Biochemist: The target is a Knr4/Smi1-like domain-containing protein from Collimonas.

Target sequence: MTIKELTAVLQPPEVPIEAPSSGGWSEVERRLKTALPQDYKDYVEIFGSGAVSNFLWILNPFSVNPNLNLEQQLKTQTDVLGDLRNYGEDVPYRCFPQAGGIFPFALSDNGDVLYWLTNGLPAEWTVVVNEARGPEWQHFDLPMTDFVTGVLTKKFSCHIFPSNFPGQFPNFSPKC

Starting minibinder sequence: MSSKKEREAKIEYLEFLMELFEILKEELAEVEEEFQKNPSEESKERIEELKPIMVFVLRELYYIKHKVYSPDDDDEDED

The two are predicted to dock like this:
Amino acid sequence: MTIKELTAVLQPPEVPIEAPSSGGWSEVERRLKTALPQDYKDYVEIFGSGAVSNFLWILNPFSVNPNLNLEQQLKTQTDVLGDLRNYGEDVPYRCFPQAGGIFPFALSDNGDVLYWLTNGLPAEWTVVVNEARGPEWQHFDLPMTDFVTGVLTKKFSCHIFPSNFPGQFPNFSPKC
Amino acid sequence: MSSKKEREAKIEYLEFLMELFEILKEELAEVEEEFQKNPSEESKERIEELKPIMVFVLRELYYIKHKVYSPDDDDEDED
Repeated sequence: MTIKELTAVLQPPEVPIEAPSSGGWSEVERRLKTALPQDYKDYVEIFGSGAVSNFLWILNPFSVNPNLNLEQQLKTQTDVLGDLRNYGEDVPYRCFPQAGGIFPFALSDNGDVLYWLTNGLPAEWTVVVNEARGPEWQHFDLPMTDFVTGVLTKKFSCHIFPSNFPGQFPNFSPKC
Repeated sequence: MSSKKEREAKIEYLEFLMELFEILKEELAEVEEEFQKNPSEESKERIEELKPIMVFVLRELYYIKHKVYSPDDDDEDED
């Protein structure tokens, strides 16, 4: 449920890269016109930018890398989904800021995209995963940190992810 | 093998995909216009052929773009 369970299985870095600035969350949330889940904000504070087991990249609104930036990726993935729809792919979710729309929060090394499904309050948002090079979608009725912890501890699996993830010993590599 | 050569190859492929996507987009627009003016089974079949190809190219384009602009362990000077 909380970031505490995640830090029990994934060692945080001594010095997080691209850590939030003072007042930074208020500015991000003002631009987005929504509060973000507290577990996500805690994750960014504790880990910063980097890779989970050299595979998952949780997006960071404070990153100077546009490919890792939460706000830039919101625009990018919304445009991608719009284009896919225009050429006939069935995209079964609406995009944020539409009510209950999806909001990207992570990328895999293969380019799979993890989204919040923004139903209800930010604390109630759940996880949807979309395959990078195919039309598969998978929904998990869990907050972000419970999803990540569950996959890393092999409590469940995501069929979209490769069978070698997460490996035997999860790790975090700070990088931007 | 050099990580620099691998990155250069990905960039060349990305450029190819971007070009291919624009060509396909123009072809689709032309065939859709023809179908609107003079509906035929031939033009309908061409539209149905082109759309899945465009989806494939678009997904490949964004996948390669992701690989080119993601951080890398191979001593790249990209941040």

All structures and binding effects here are computed predictions, not measurements.

What do the binder edits K51W and H66T do?

Structural biologist: The variant is predicted to bind worse. In the binder's second helix, H66 rests against target L107 and G111 and hydrogen-bonds to the backbone of S108 and D109; threonine only grazes the target. Position 51 meets target Y87 either way, so the lost histidine contacts are the likelier cause, though neither edit is isolated.

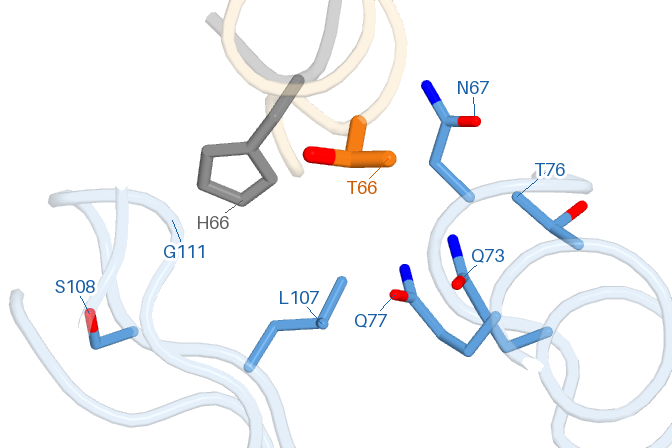
H66T near target N67, L107, S108 and G111, with the old side chain gray, the new one orange and target residues blue. In every panel, a dashed line is a polar contact in that particular model; the discussion ignores those that don't recur across predictions.

Biochemist: What about R59E with D72N?

Structural biologist: Predicted binding is improved, and this variant becomes the parent for further edits. Binder N72 trades a backbone hydrogen bond to target K175 for a hydrogen bond to target D109. Binder E59, however, loses arginine's salt bridge to target E89 and its bonds to the target backbone, and brings like charges together. The contacts don't readily explain the gain.

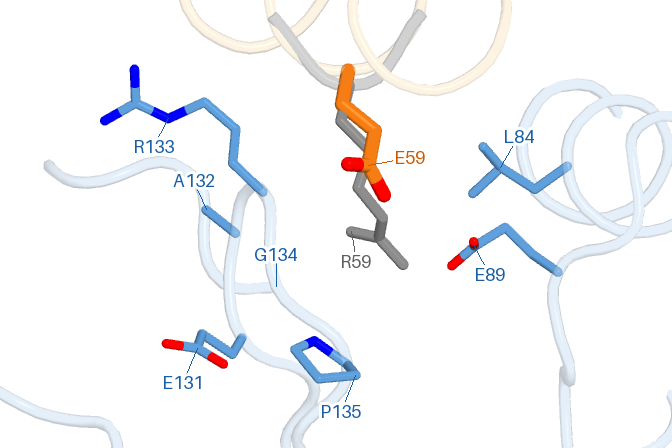
R59E among target L84, E89 and E131 through P135.

Biochemist: And L58F with Y62K?

Structural biologist: That ranks far worse than the parent. Binder F58 reaches beyond target L84 to V80, D83 and Y87, while binder K62 keeps target V80 but loses T76. Binder L28 and V55 also lose contacts, so the larger ring may disturb neighbouring packing, although the lysine could contribute.

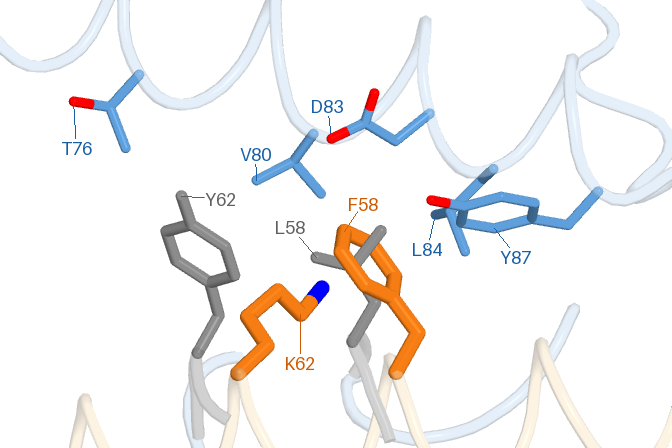
L58F and Y62K beside target T76, V80, D83, L84 and Y87.

Biochemist: How does L58E fare alone?

Structural biologist: It is predicted to destabilize the complex greatly. The leucine lies against target L84, and the variant cannot be placed reliably. Burying a charge against that hydrophobic side chain is probably costly.

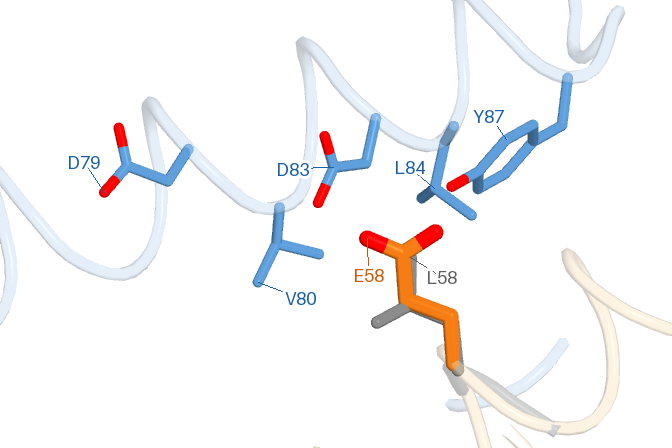
L58E laid onto the parent's pose, near target V80, D83, L84 and Y87.

Biochemist: What happens with P71M and N72V?

Structural biologist: Predicted binding is sharply reduced. In the loop after the binder's second helix, P71 nestles against target W57, L68 and C176, and N72 hydrogen-bonds to target D109. Neither replacement holds a consistent contact, and either could be responsible.

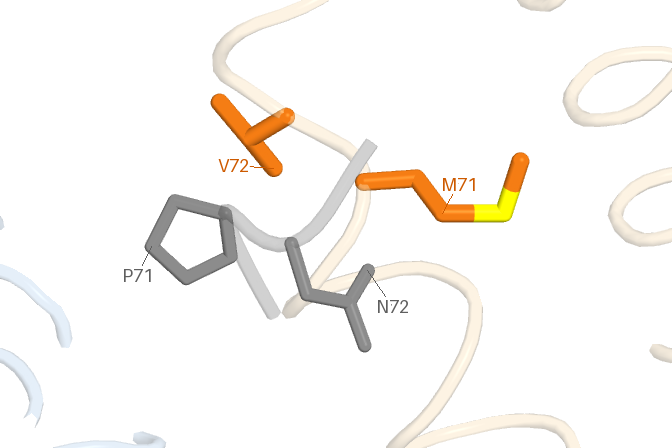
P71M and N72V, with the old binder laid onto the new pose.

Biochemist: And S70Q, in the same loop?

Structural biologist: Predicted binding is essentially unchanged, so serine stays. Its hydrogen bond to target N67 gives way to glutamine's bond to target D109 and contact with W57, apparently an even exchange.

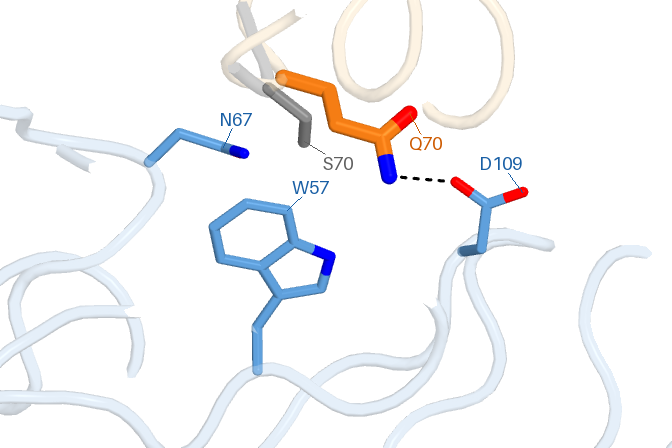
S70Q with target W57, N67 and D109.

Biochemist: What does H66F do?

Structural biologist: It ranks about the same and is not kept. Phenylalanine still lies against target L107 and D109 but lacks histidine's hydrogen bonds. Taken with the threonine variant, this suggests that a ring filling the site matters more than those bonds.

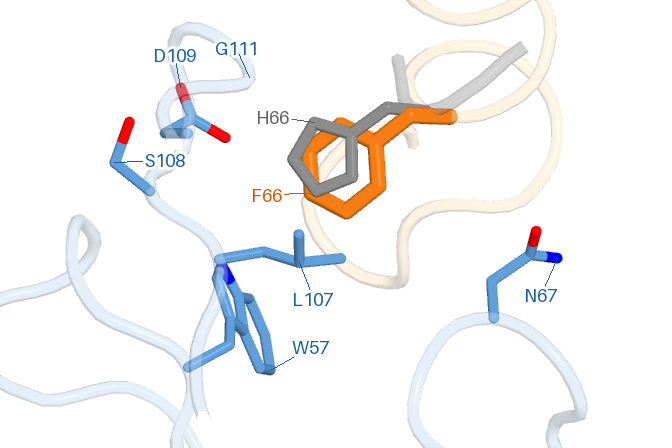
H66F among target W57, N67, L107, S108 and D109.

Biochemist: How about P71K?

Structural biologist: It is expected to reduce affinity substantially. Lysine merely brushes target W57 and D109, giving up proline's fit against target W57, L68 and C176. The rigid ring probably both shapes the loop and covers this nonpolar patch.

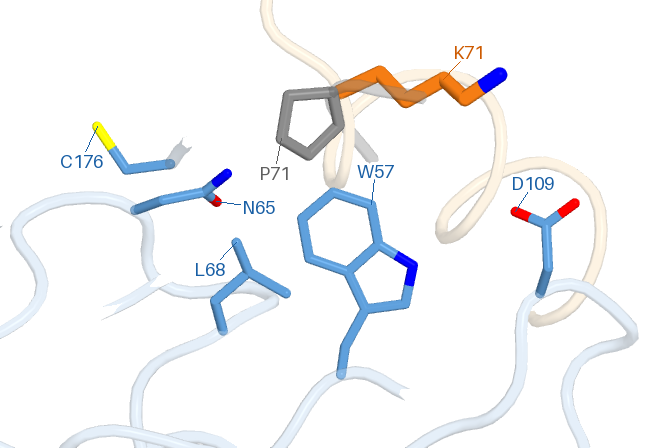
P71K near target W57, L68, D109 and C176.

Biochemist: What about F21K, K51W and Y69Q together?

Structural biologist: The variant ranks far worse. In the parent, F21 and K51 touch target Y87, while Y69 leans on target N67 and bonds through its backbone to target N65. The variant has no dependable binding geometry, so the damage can't be assigned to one edit.

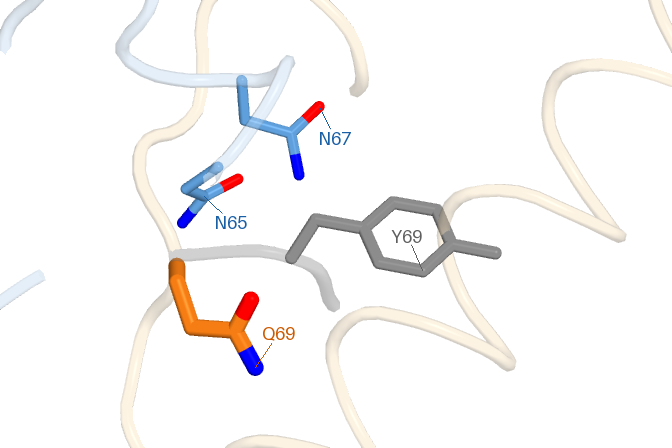
Y69Q beside target N65 and N67.

Biochemist: And Y63Q?

Structural biologist: It is predicted to bind much worse. This second-helix tyrosine lies against target N110 and R133. Glutamine keeps the R133 contact and bonds to the N110 backbone, but binder Y62 leaves target T76 and V80, and binder K67 loses its salt bridge to target D109. The ring may help seat this stretch of helix.

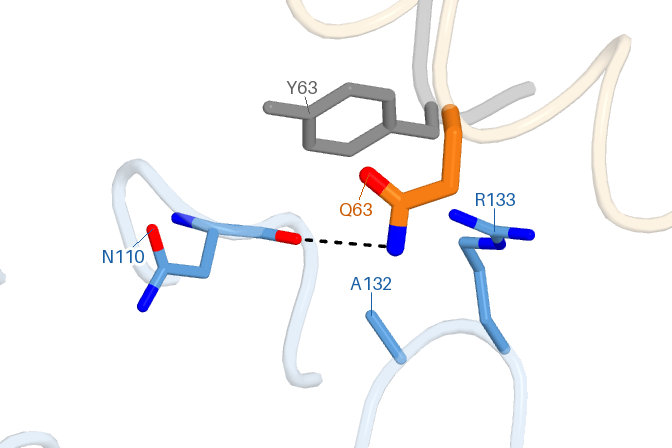
Y63Q with target N110, A132 and R133.

Biochemist: What does L28F do in the first helix?

Structural biologist: It is predicted to stabilize the complex and joins R59E and D72N in the parent. Both side chains contact target Y87. No new partner appears, but an aromatic ring may fit that tyrosine better.

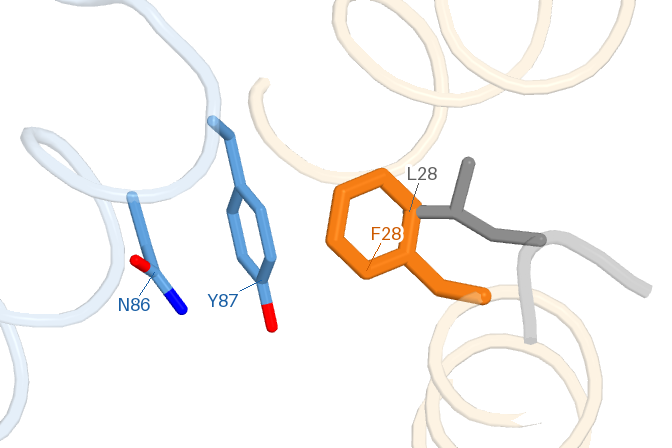
L28F beside target N86 and Y87.

Biochemist: How do K51F, V55K and P71M fare?

Structural biologist: Predicted binding is greatly reduced. In the parent, K51 meets target Y87, V55 sits against target L84, Y87 and E89, and P71 covers the target's W57 patch. No trustworthy placement emerges for the variant. Losing proline or putting a charge in valine's place could each hurt, but the effects aren't separated.

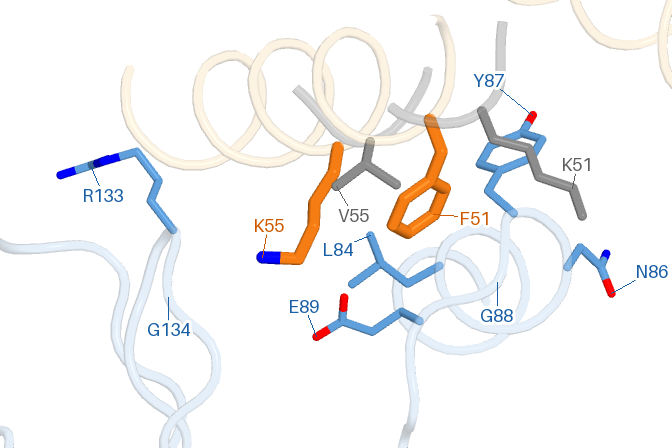
V55K and K51F near target L84, Y87, E89 and R133.

Biochemist: And Y62I?

Structural biologist: It ranks roughly level with the parent, which stays. Isoleucine retains the contact with target V80 and drops the one with T76, suggesting that tyrosine's extra reach adds little.

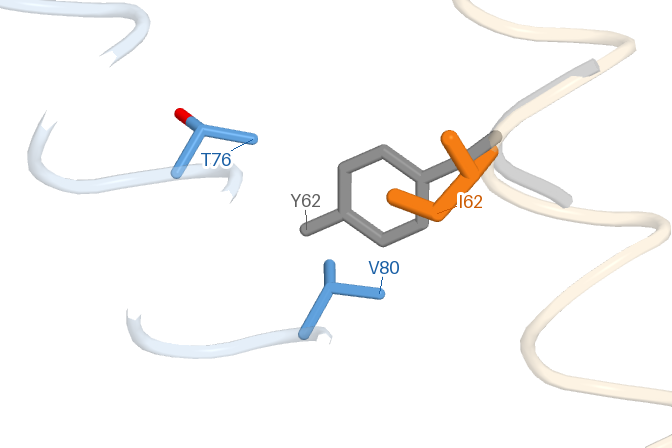
Y62I with target T76 and V80.

Biochemist: What about Y63R with E76Q?

Structural biologist: The pair is expected to reduce affinity. Binder R63 loses target N110 and puts a positive charge beside target R133. Binder E76, in the third helix, only skims target N54, and glutamine makes no lasting contact, so position 63 seems the likelier cause.

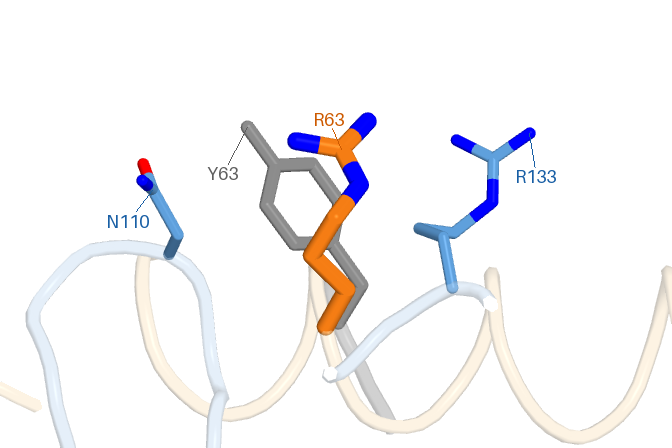
Y63R beside target N110 and R133.

Biochemist: And Y69F with P71L?

Structural biologist: That variant ranks worse. Binder F69 still touches target N67, but the backbone bond to target N65 disappears. Leucine keeps none of proline's contacts steadily, suggesting that hydrophobicity alone is not enough at position 71.

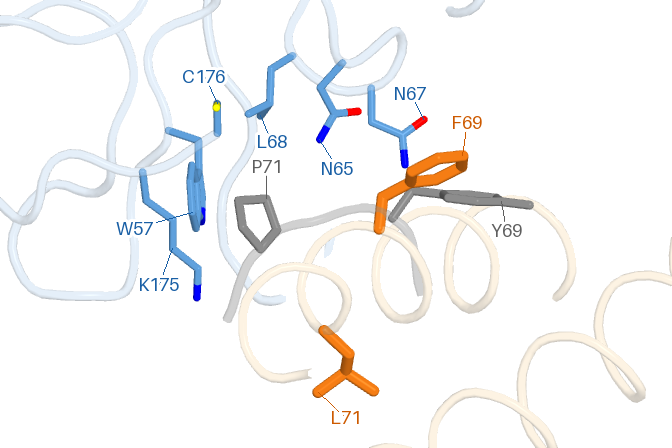
Y69F and P71L among target W57, N65, N67, L68, K175 and C176.

Biochemist: What happens with F28Y, E59R and Y62A?

Structural biologist: Together they are expected to enhance affinity, and all are carried forward. Binder Y28 stays against target Y87. The restored R59 replaces a like-charge pairing with a salt bridge to target E89 and hydrogen-bonds to the backbone of target E131, A132 and G134. Binder A62 gives up target T76 and V80, while binder H66 gains target W57 and binder K67 bonds to target N110. Arginine looks well suited, but it isn't isolated, and the earlier variant removing it also ranks better than its parent.

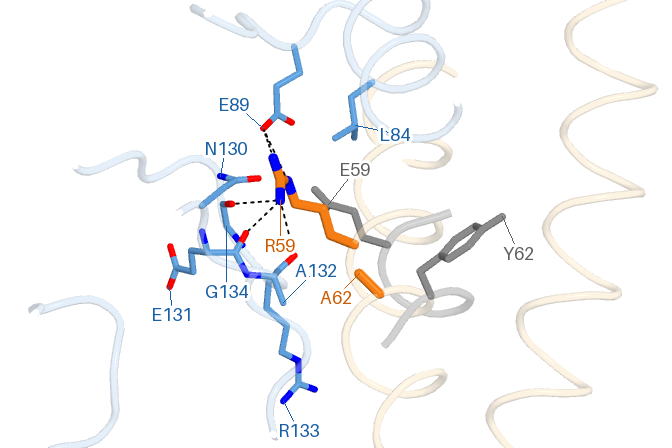
E59R and Y62A near target L84, E89 and N130 through G134.

Biochemist: And K25Q?

Structural biologist: Predicted binding is about the same, so lysine stays. Either side chain at this first-helix position scarcely reaches target Y87, which may explain the indifference.

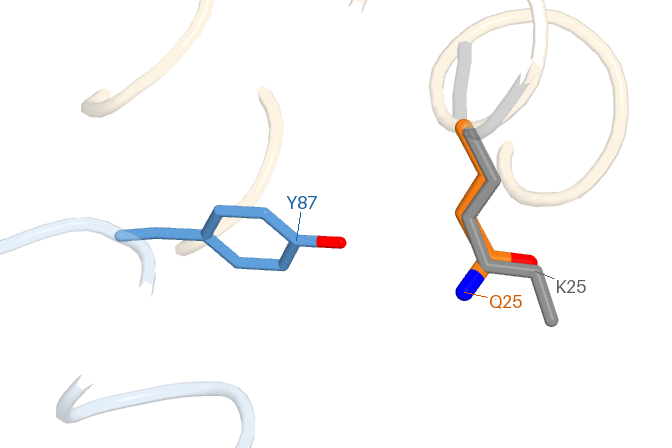
K25Q beside target Y87.

Biochemist: Which design is best overall?

Structural biologist: The one differing from the start by L28Y, Y62A and D72N. It ranks far better than the starting design, and its interface is predicted with confidence.

Final sequence: MSSKKEREAKIEYLEFLMELFEILKEEYAEVEEEFQKNPSEESKERIEELKPIMVFVLRELAYIKHKVYSPNDDDEDED

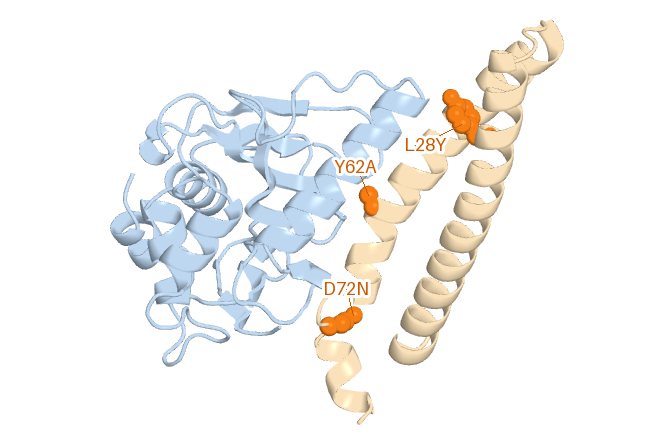
The final complex, with the target pale blue, the binder pale orange and side chains that differ from the start as orange spheres.

Biochemist: So what does this target want from a binder?

Structural biologist: The predictions favor surrounding target Y87 with binder F21, K51, M54, V55 and L58, plus an aromatic ring at 28. Modest hydrophobic side chains at 55 and 58 also cover target L84.

Further along the second helix, they favor tyrosine at 63 against target N110 and R133, and histidine or phenylalanine at 66 against target L107. In the loop, they favor proline at 71 on target W57 and L68, as every variant replacing it ranks worse.

The best model also pairs binder R59, E60, K67 and D73 with the opposite charges of target E89, R133, D109 and K175, respectively, though no variant isolates those salt bridges. Binder positions 25, 62 and 70 tolerate some change.

The clearest things to avoid for predicted binding are glutamate at 58, glutamine at 63 and lysine at 71. Combined edits also cast doubt on phenylalanine at 58, threonine at 66 and a positive charge at 21, 55, 62 or 63.